Mutating a minibinder against a Caudoviricetes virion structural protein

The binder covers a patch of helices and neighboring loops on a virion structural protein from Caudoviricetes, the tailed phages. The patch mixes nonpolar side chains with charged groups and exposed backbone. The binder is an 85-residue helical minibinder. All structures and binding effects described here come from computational prediction, not from experiment.

Target sequence: MQRLARIKAEHLLMNQGLRKALDFYDRHAAAHTLYTRDFALNVVLTSHAMLNIESGPQVDINLLLASLFLRLPTSSDYNFKHTVDVTRSFFKQNPITGNGERVLAYILDQETEMRPVTDMGSVLHDAEILTFLIQPPSSIIEYVRGKTGHDVESSRLFLERIVVSQVMYTSLGRSMLRDLSASILIDLRS

Starting binder sequence: MKLLKIFERRYERLRKRYDDSSSPEDVYDALFHIVYKLIFNGDPELFKKAWDVFLEFEREGKLGNIEEIYEEIRKIIKDYDEENE

A model of the two together, with the target as the first chain:
């Protein structure tokens, strides 16, 4: 899975804007147990694939940049505000790469009071959730356990609740979540 | 106060979507989702306190006690907002 995502992301790295963004990502990202470099590339691949399935073959540089930066960790504890600030810094340094206002709008859609207000914000949301849930359940459980101090059983219950409670905003996202959720719940309950 | 107002508004929308005929488990999952989206990537102390509430009610078989869960979470968020003004 991660190896295949890396291969597919390398095809997208023919886009010089995404390449510049990945170099910037590599200079600024801290180590994080869930929000790794591979996670970011998997969000890029997933959102790109979803857009192409729903709307036909295309490359939306702004979706790719938003996908890459959304979960850029500035420390071992992810901080959304800091990620937004780092994203702004990228566009100050690279003003002709994509559209910074649009990229920020997609990212900010993820933390608004309301549902995403942009179509790409909805695609990005669903792609990030799918990418999160594709990760090995043990990795998610260990992250929750480390963050909260709860035991493994309590942390597994948390993951089960995440899985059953997710809300998706695209038709494709709902379909993909249904299949992924069934697989995860079987594993968690066995 | 930012987190508190967002939480209260989302809960009001939840209660408009679900009524007394709704499955208690569905309402619980929706409430969990609201809290998860609000705090999973936020302050770890806030996350732990909110999750402790869900665990307590789940372990006691009280998933249907939605108003009690809401008020416990609301108090935690309110205290957090006041400490971080």
């Amino acid at each position: 899975m991660q190896r295949l995502a890396r291969i597919k992301a390398e095809h997208l790295l023919m886009n010089q804007g995404l390449r510049k963004a990945l170099d910037f990502y590599d200079r600024h990202a801290a180590a994080h147990t869930l929000y790794t470099r591979d996670f970011a590339l998997n969000v890029v691949l997933t959102s790109h694939a979803m857009l192409n399935i729903e709307s036909g073959p295309q490359v939306d540089i702004n979706l790719l940049l938003a996908s890459l930066f959304l979960r850029l960790p500035t420390s071992s504890d992810y901080n959304f505000k800091h990620t937004v600030d780092v994203t702004r810094s990228f566009f100050k340094q690279n003003p002709i790469t994509g559209n910074g206002e649009r990229v920020l709008a997609y990212i900010l859609d993820q933390e608004t009071e309301m549902r995403p207000v942009t179509d790409m914000g909805s695609v990005l949301h669903d792609a990030e959730i799918l990418t999160f849930l594709i990760q090995p359940p043990s990795s998610i459980i260990e992250y929750v356990r480390g963050k909260t101090g709860h035991d493994v059983e309590s942390s597994r219950l948390f993951l089960e609740r995440i899985v059953v409670s997710q809300v998706m905003y695209t038709s494709l996202g709902r379909s993909m979540l249904r299949d992924l959720s069934a697989s995860i719940l079987i594993d968690l309950r066995s | 106060m930012k987190l508190l107002k967002i939480f209260e508004r989302r809960y009001e929308r939840l209660r408009k979507r679900y009524d007394d005929s709704s499955s208690p488990e569905d309402v619980y999952d929706a409430l969990f989702h609201i809290v998860y989206k609000l705090i999973f990537n936020g302050d770890p102390e806030l996350f732990k306190k909110a999750w402790d509430v869900f665990l307590e009610f789940e372990r006691e078989g009280k998933l249907g006690n939605i108003e009690e869960i809401y008020e416990e979470i609301r108090k935690i968020i309110k205290d957090y907002d006041e400490e971080n003004e």

Each mutant is built on the best design so far, called the working design, and compared with it. Mutations are always in the binder, and target residues are marked as such.

The first mutant combines Y28I and F40L. Y28 rests against target R161, while loop residue F40 nestles among target F132, Y143 and F158 and hydrogen-bonds through its backbone to target K147. The predicted consequence is greatly weakened binding. No reliable complex emerges. Lost aromatic packing is a plausible cause, though the two mutations cannot be separated.

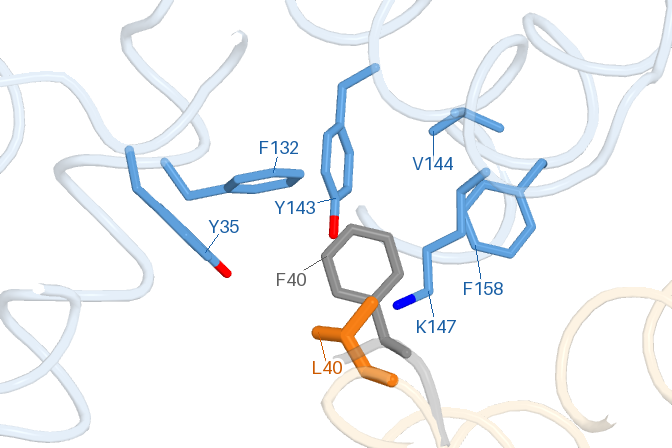
F40L with target Y143, K147 and F158, showing the old side chain in gray, the new in orange and target residues in blue. The close-ups each come from a single predicted structure, whose polar contacts are dashed; the text follows the consensus of the predictions, so the two can differ.

E58Y, in helix 3, replaces a glutamate that forms a salt bridge with target R161. The mutant is modelled as an improved binder and becomes the working design. The tyrosine lies against target L157 and R161, suggesting that covering their nonpolar parts is worth more here than the charge pair.

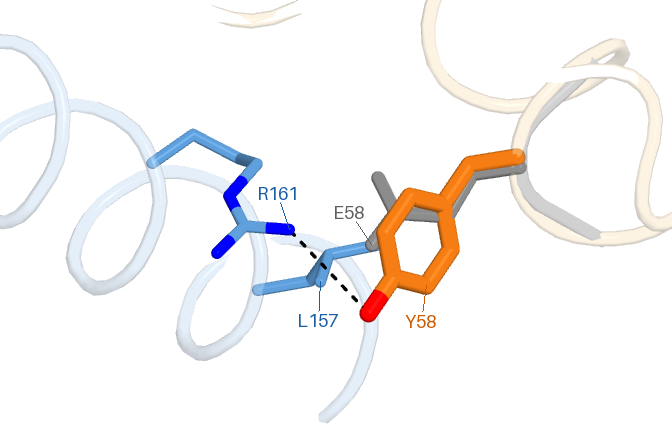
E58Y beside target L157 and R161.

D29N alters a helix 2 aspartate that pairs with target R161 and touches target S165. The computed verdict is roughly neutral for binding, and the mutation is not kept. Asparagine retains both partners, with a hydrogen bond apparently standing in for the salt bridge.

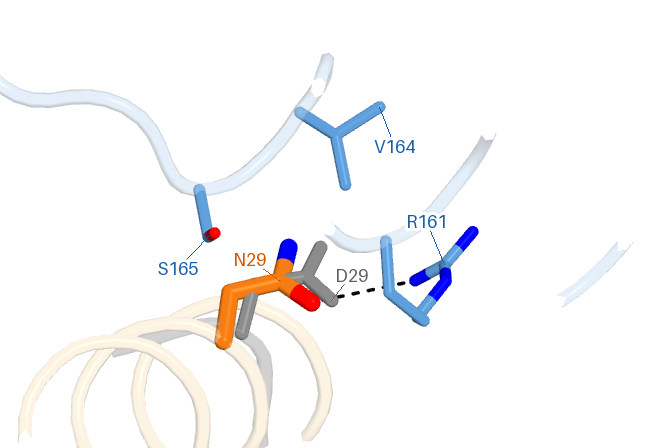
D29N with target R161, V164 and S165.

R10N, E25P and F40Y come together. R10 in helix 1 hydrogen-bonds to the backbone of target T112 and E113, E25 in helix 2 pairs with target R161, and F40 sits among the target's aromatic rings. With these mutations, recognition is predicted to deteriorate sharply. The binder has no dependable placement. Losing the polar links or crowding a hydroxyl among the rings could be responsible.

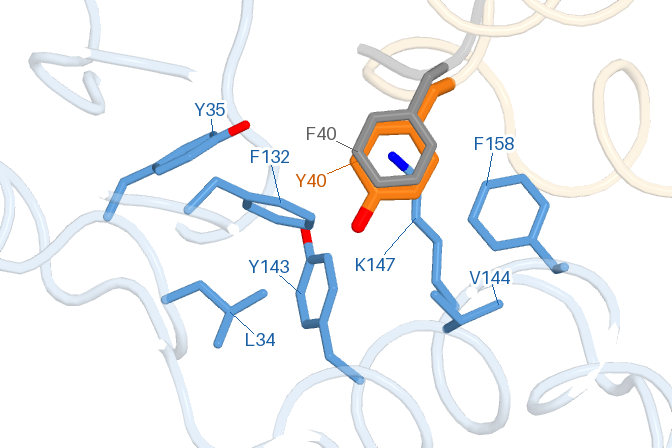
F40Y among target Y35, F132, Y143 and F158.

F47R changes a helix 3 phenylalanine lying against target K147, T148 and F158. The expected consequence is much weaker binding. No convincing bound arrangement is found, perhaps because a long, positive side chain is unwelcome between the target's lysine and a nonpolar ring.

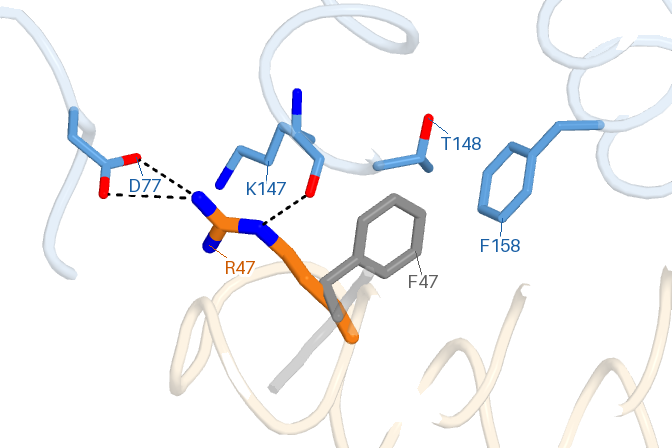
F47R near target K147, T148 and F158.

D29N returns alongside F47T, again altering the salt bridge to target R161 and the ring against target K147, T148 and F158. This mutant behaves as a better binder in the prediction, and both mutations are carried forward. N29 hydrogen-bonds to target R161, while T47 only grazes the ring's former partners. Since D29N alone is neutral, F47T seems to supply the gain, by itself or in combination, but its sparse contacts do not explain why.

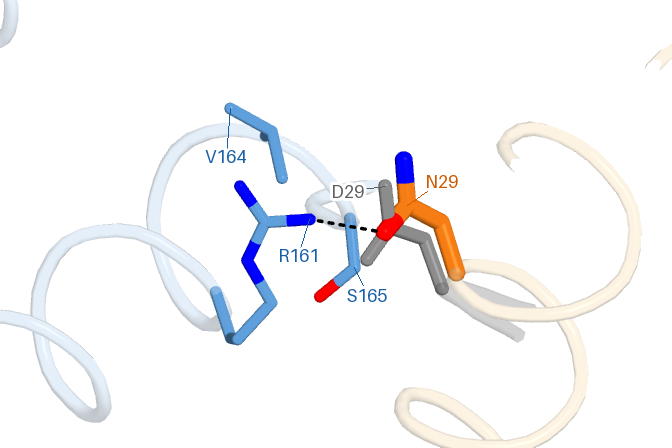
D29N beside target R161 and S165.

The next mutant carries R10K, N29G and D52H. The old residues hydrogen-bond to the target's T112 and E113 backbone, R161 and H150, respectively. The modelled verdict is strongly destabilizing for binding. With no trustworthy complex, the cause is uncertain, although glycine may loosen helix 2 and all three mutations put hydrogen bonds at risk.

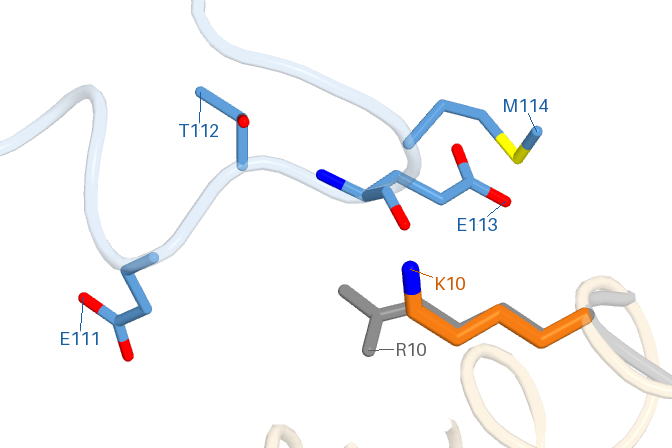
R10K overlaid on the working design's pose, with target T112, E113 and M114.

F40S and K48L change the ring that meets target Y143 and F158 and a helix 3 lysine resting on target T148 and H150. Should both be made, recognition is expected to deteriorate severely. The binder's position is unresolved. Every mutant that replaces F40 has fared badly, which suggests the ring matters, though none changes it alone.

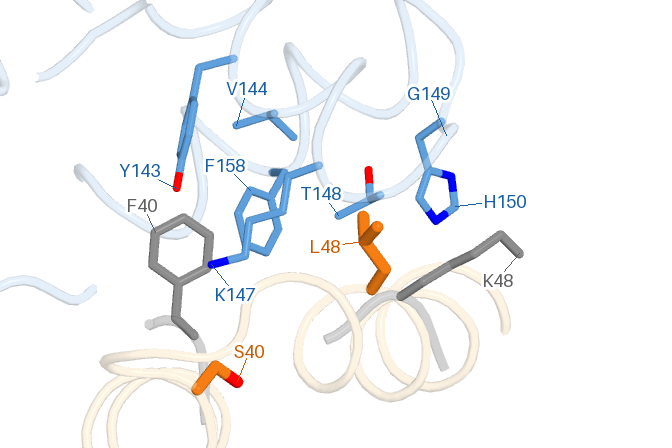
K48L and F40S overlaid on the working design's pose, with target Y143, T148, H150 and F158.

E25L replaces the helix 2 glutamate that pairs with target R161. Weakened binding is the predicted consequence. Leucine scarcely reaches that arginine. With the acids at binder positions 29 and 58 already gone, this remaining charge pair may be especially useful.

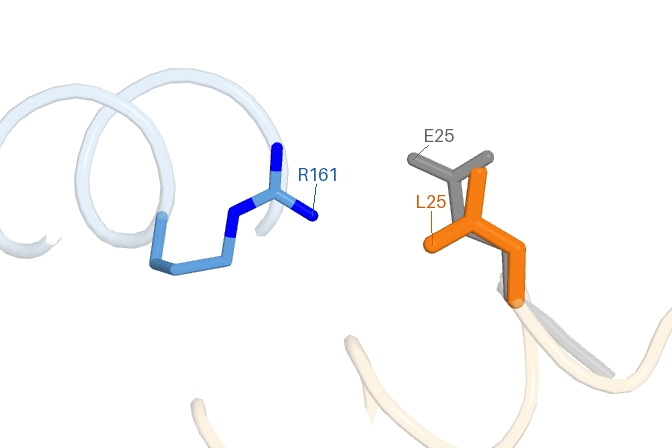
E25L next to target R161.

R10Y, P44D and T47F are combined. R10 bonds to the target's loop backbone, P44 in helix 3 leans on target K147, and T47 makes only glancing contact. The mutant is computed to be a badly compromised binder. Yet Y10 hydrogen-bonds to target E113 and M114, D44 pairs with target K147, and F47 regains its packing. Repulsion between D44 and nearby target D77, or the reversal of F47T, may outweigh these additions.

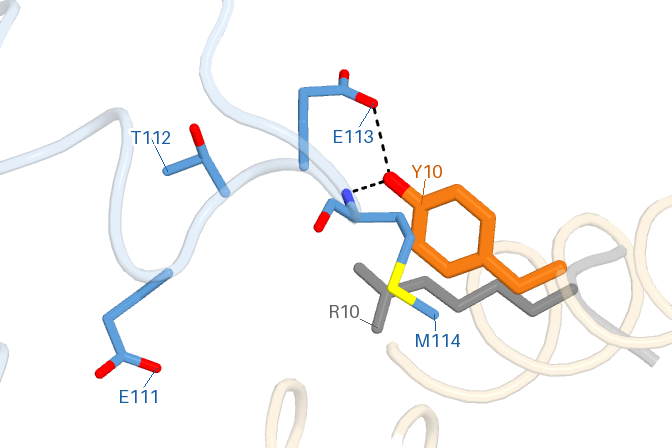
R10Y with target T112, E113 and M114.

R9K, F32W and K48N touch all three helices. R9 pairs with target E113, F32 fits against target F158, R161 and I162, and K48 meets target T148 and H150. The predicted verdict is heavily destabilizing. No binding mode is settled on. Tryptophan may be too bulky for the site, but its effect is not isolated.

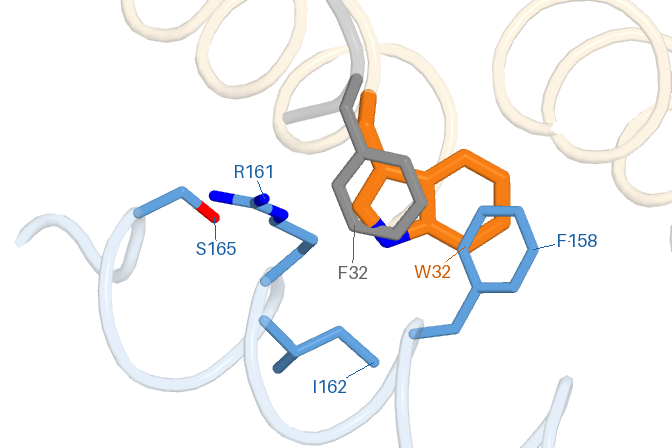
F32W against target F158, R161 and I162.

R10Q, Y36N and G42I alter the arginine bonded to target T112 and E113, a helix 2 tyrosine against target I162, and a loop glycine that brushes target K147. Once they are made, modelled recognition deteriorates greatly. Q10 and I42 only skim target E113 and N79, respectively, and N36 has no lasting contact. Binder F40 also parts from target F158, so thinner central packing is a likely contributor.

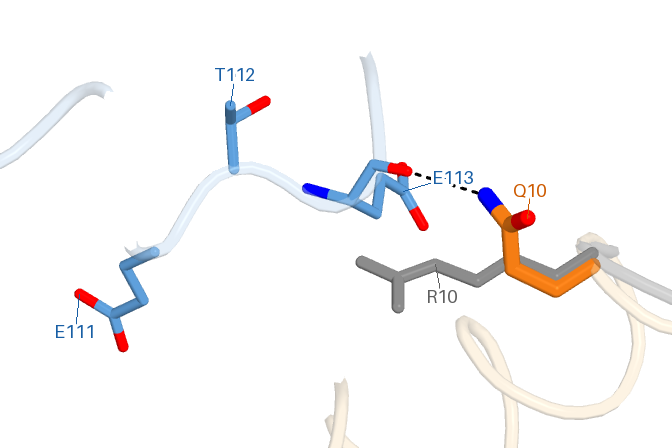
R10Q near target E111, T112 and E113.

I6R, R10A and H33Y follow. I6 in helix 1 has no consistent partner, R10 holds the target's loop backbone, and H33 in helix 2 bonds to the backbone of target S165 and touches target V167. The computed consequence is strengthened binding, and this becomes the working design. R6 bonds to the backbone of target E111, and A10 touches target E113. Y33 spreads over target S165, Q166 and V167 and hydrogen-bonds to target Y169. Plausibly R6 takes over the grip on the loop while the larger ring adds coverage.

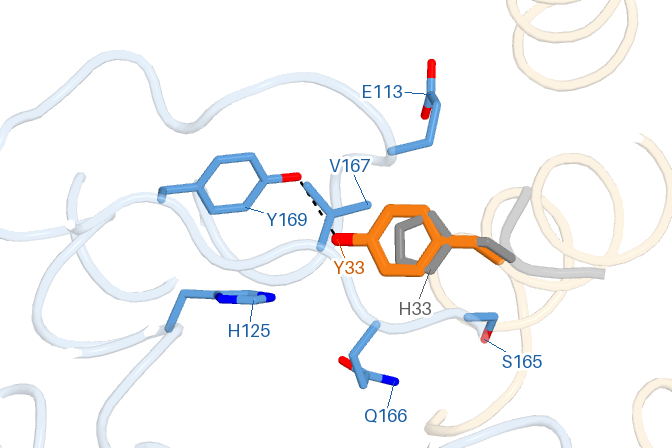
H33Y with target S165, Q166, V167 and Y169.

R13L changes a helix 1 arginine that pairs with target E113 and rests on target M114. The mutant is predicted to bind about as well as the working design and is not adopted. Leucine keeps the methionine contact, so this salt bridge appears dispensable.

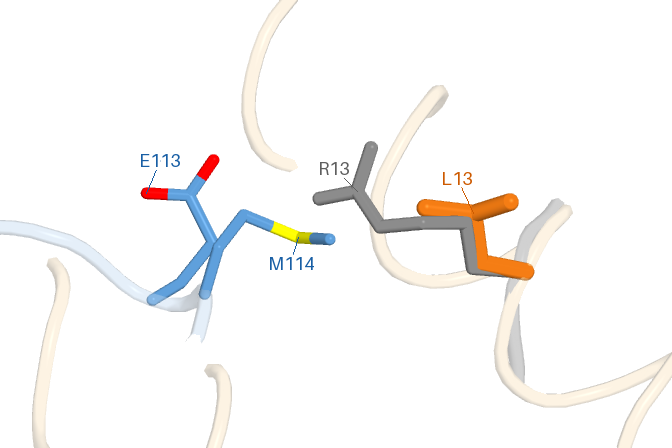
R13L beside target E113 and M114.

R59Y replaces a helix 3 arginine hydrogen-bonded to target S154. The verdict from the prediction is destabilizing for binding. Tyrosine merely brushes target E153, S154 and L157, probably giving up the hydrogen bond for too little packing.

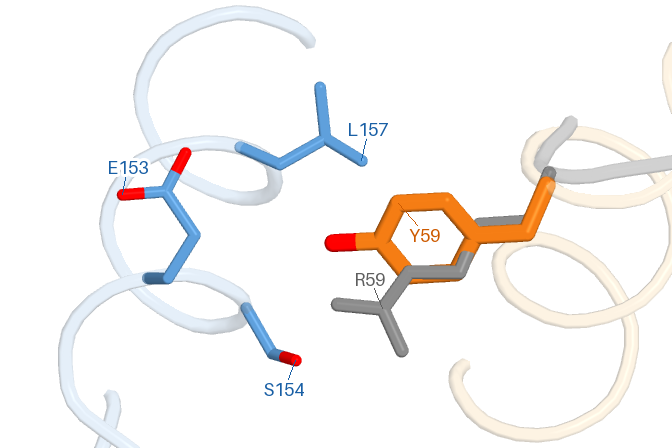
R59Y near target E153, S154 and L157.

R6I, A10L and G42F are made together. R6 bonds to target E111, A10 touches target E113, and G42 lies at the fringe of target Y78 and K147. Recognition is expected to fall off steeply. L10 contacts target E113 and M114, and F42 reaches target F80, but I6 hardly meets the target. Binder K37 also loses its bond to the backbone of target Q110. The added nonpolar contacts seemingly cannot make up for the lost backbone bonds.

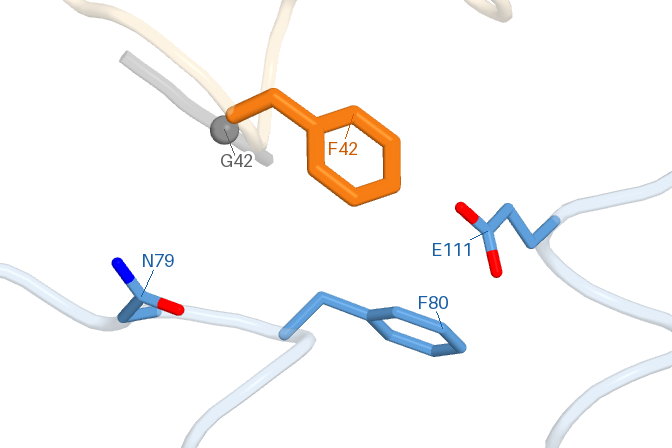
G42F with target N79, F80 and E111.

R9K, G42V and P44N change lightly engaged positions: R9 now has no regular partner, G42 grazes target Y78 and K147, and P44 just reaches that lysine. The predicted consequence is stronger binding, and all three are kept. K9 stays unengaged and V42 skims target N79 and E111, while N44 hydrogen-bonds to target D77 and K147. A neutral amide can suit both charges, unlike the earlier aspartate, which offers a possible explanation, although P44N is not tested alone.

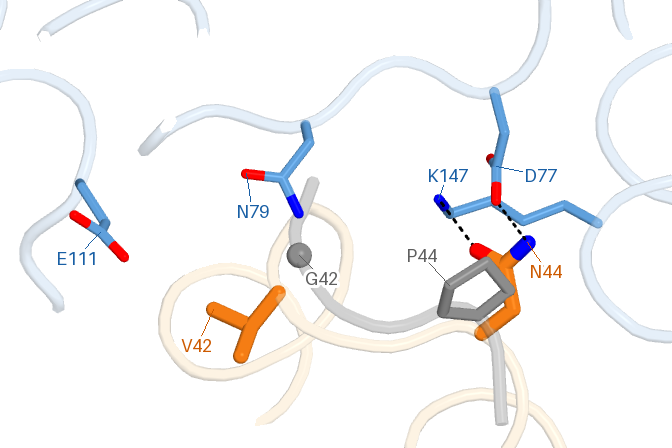
P44N and G42V with target D77, N79, E111 and K147.

This mutant is the best design overall and is predicted to bind far better than the start, in a confidently modelled complex. It carries I6R, R9K, R10A, D29N, H33Y, G42V, P44N, F47T and E58Y.

Final binder sequence: MKLLKRFEKAYERLRKRYDDSSSPEDVYNALFYIVYKLIFNVDNELTKKAWDVFLEFYREGKLGNIEEIYEEIRKIIKDYDEENE

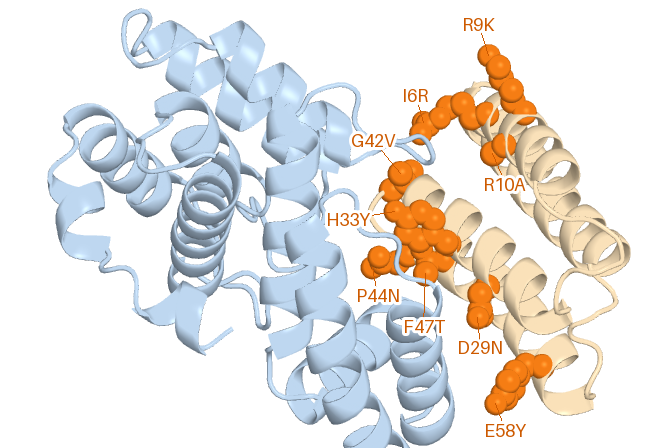
The final complex, with the target pale blue, the binder pale orange and side chains that differ from the start as orange spheres.

The predictions favor an aromatic center, with binder F32, Y36, F40 and W51 gathered around target F158, flanked by tyrosines at 33 and 58 that cover target V167 and L157. Around it they favor well-matched polar groups on the binder: an acid at 25 and a hydrogen-bond acceptor at 29 for target R161, a neutral amide at 44 between target D77 and K147, and D52 for target H150. Binder R6 and K37 hold the backbone of target Q110 and E111, and with R6 present, alanine suffices at 10. Position 47 appears to prefer a small threonine.

The predictions disfavor arginine at binder position 47, leucine at 25 and tyrosine at 59. Mutants that replace F32, Y36 or F40, or place an acid near target D77, also fare poorly, though that evidence comes only from combined mutations.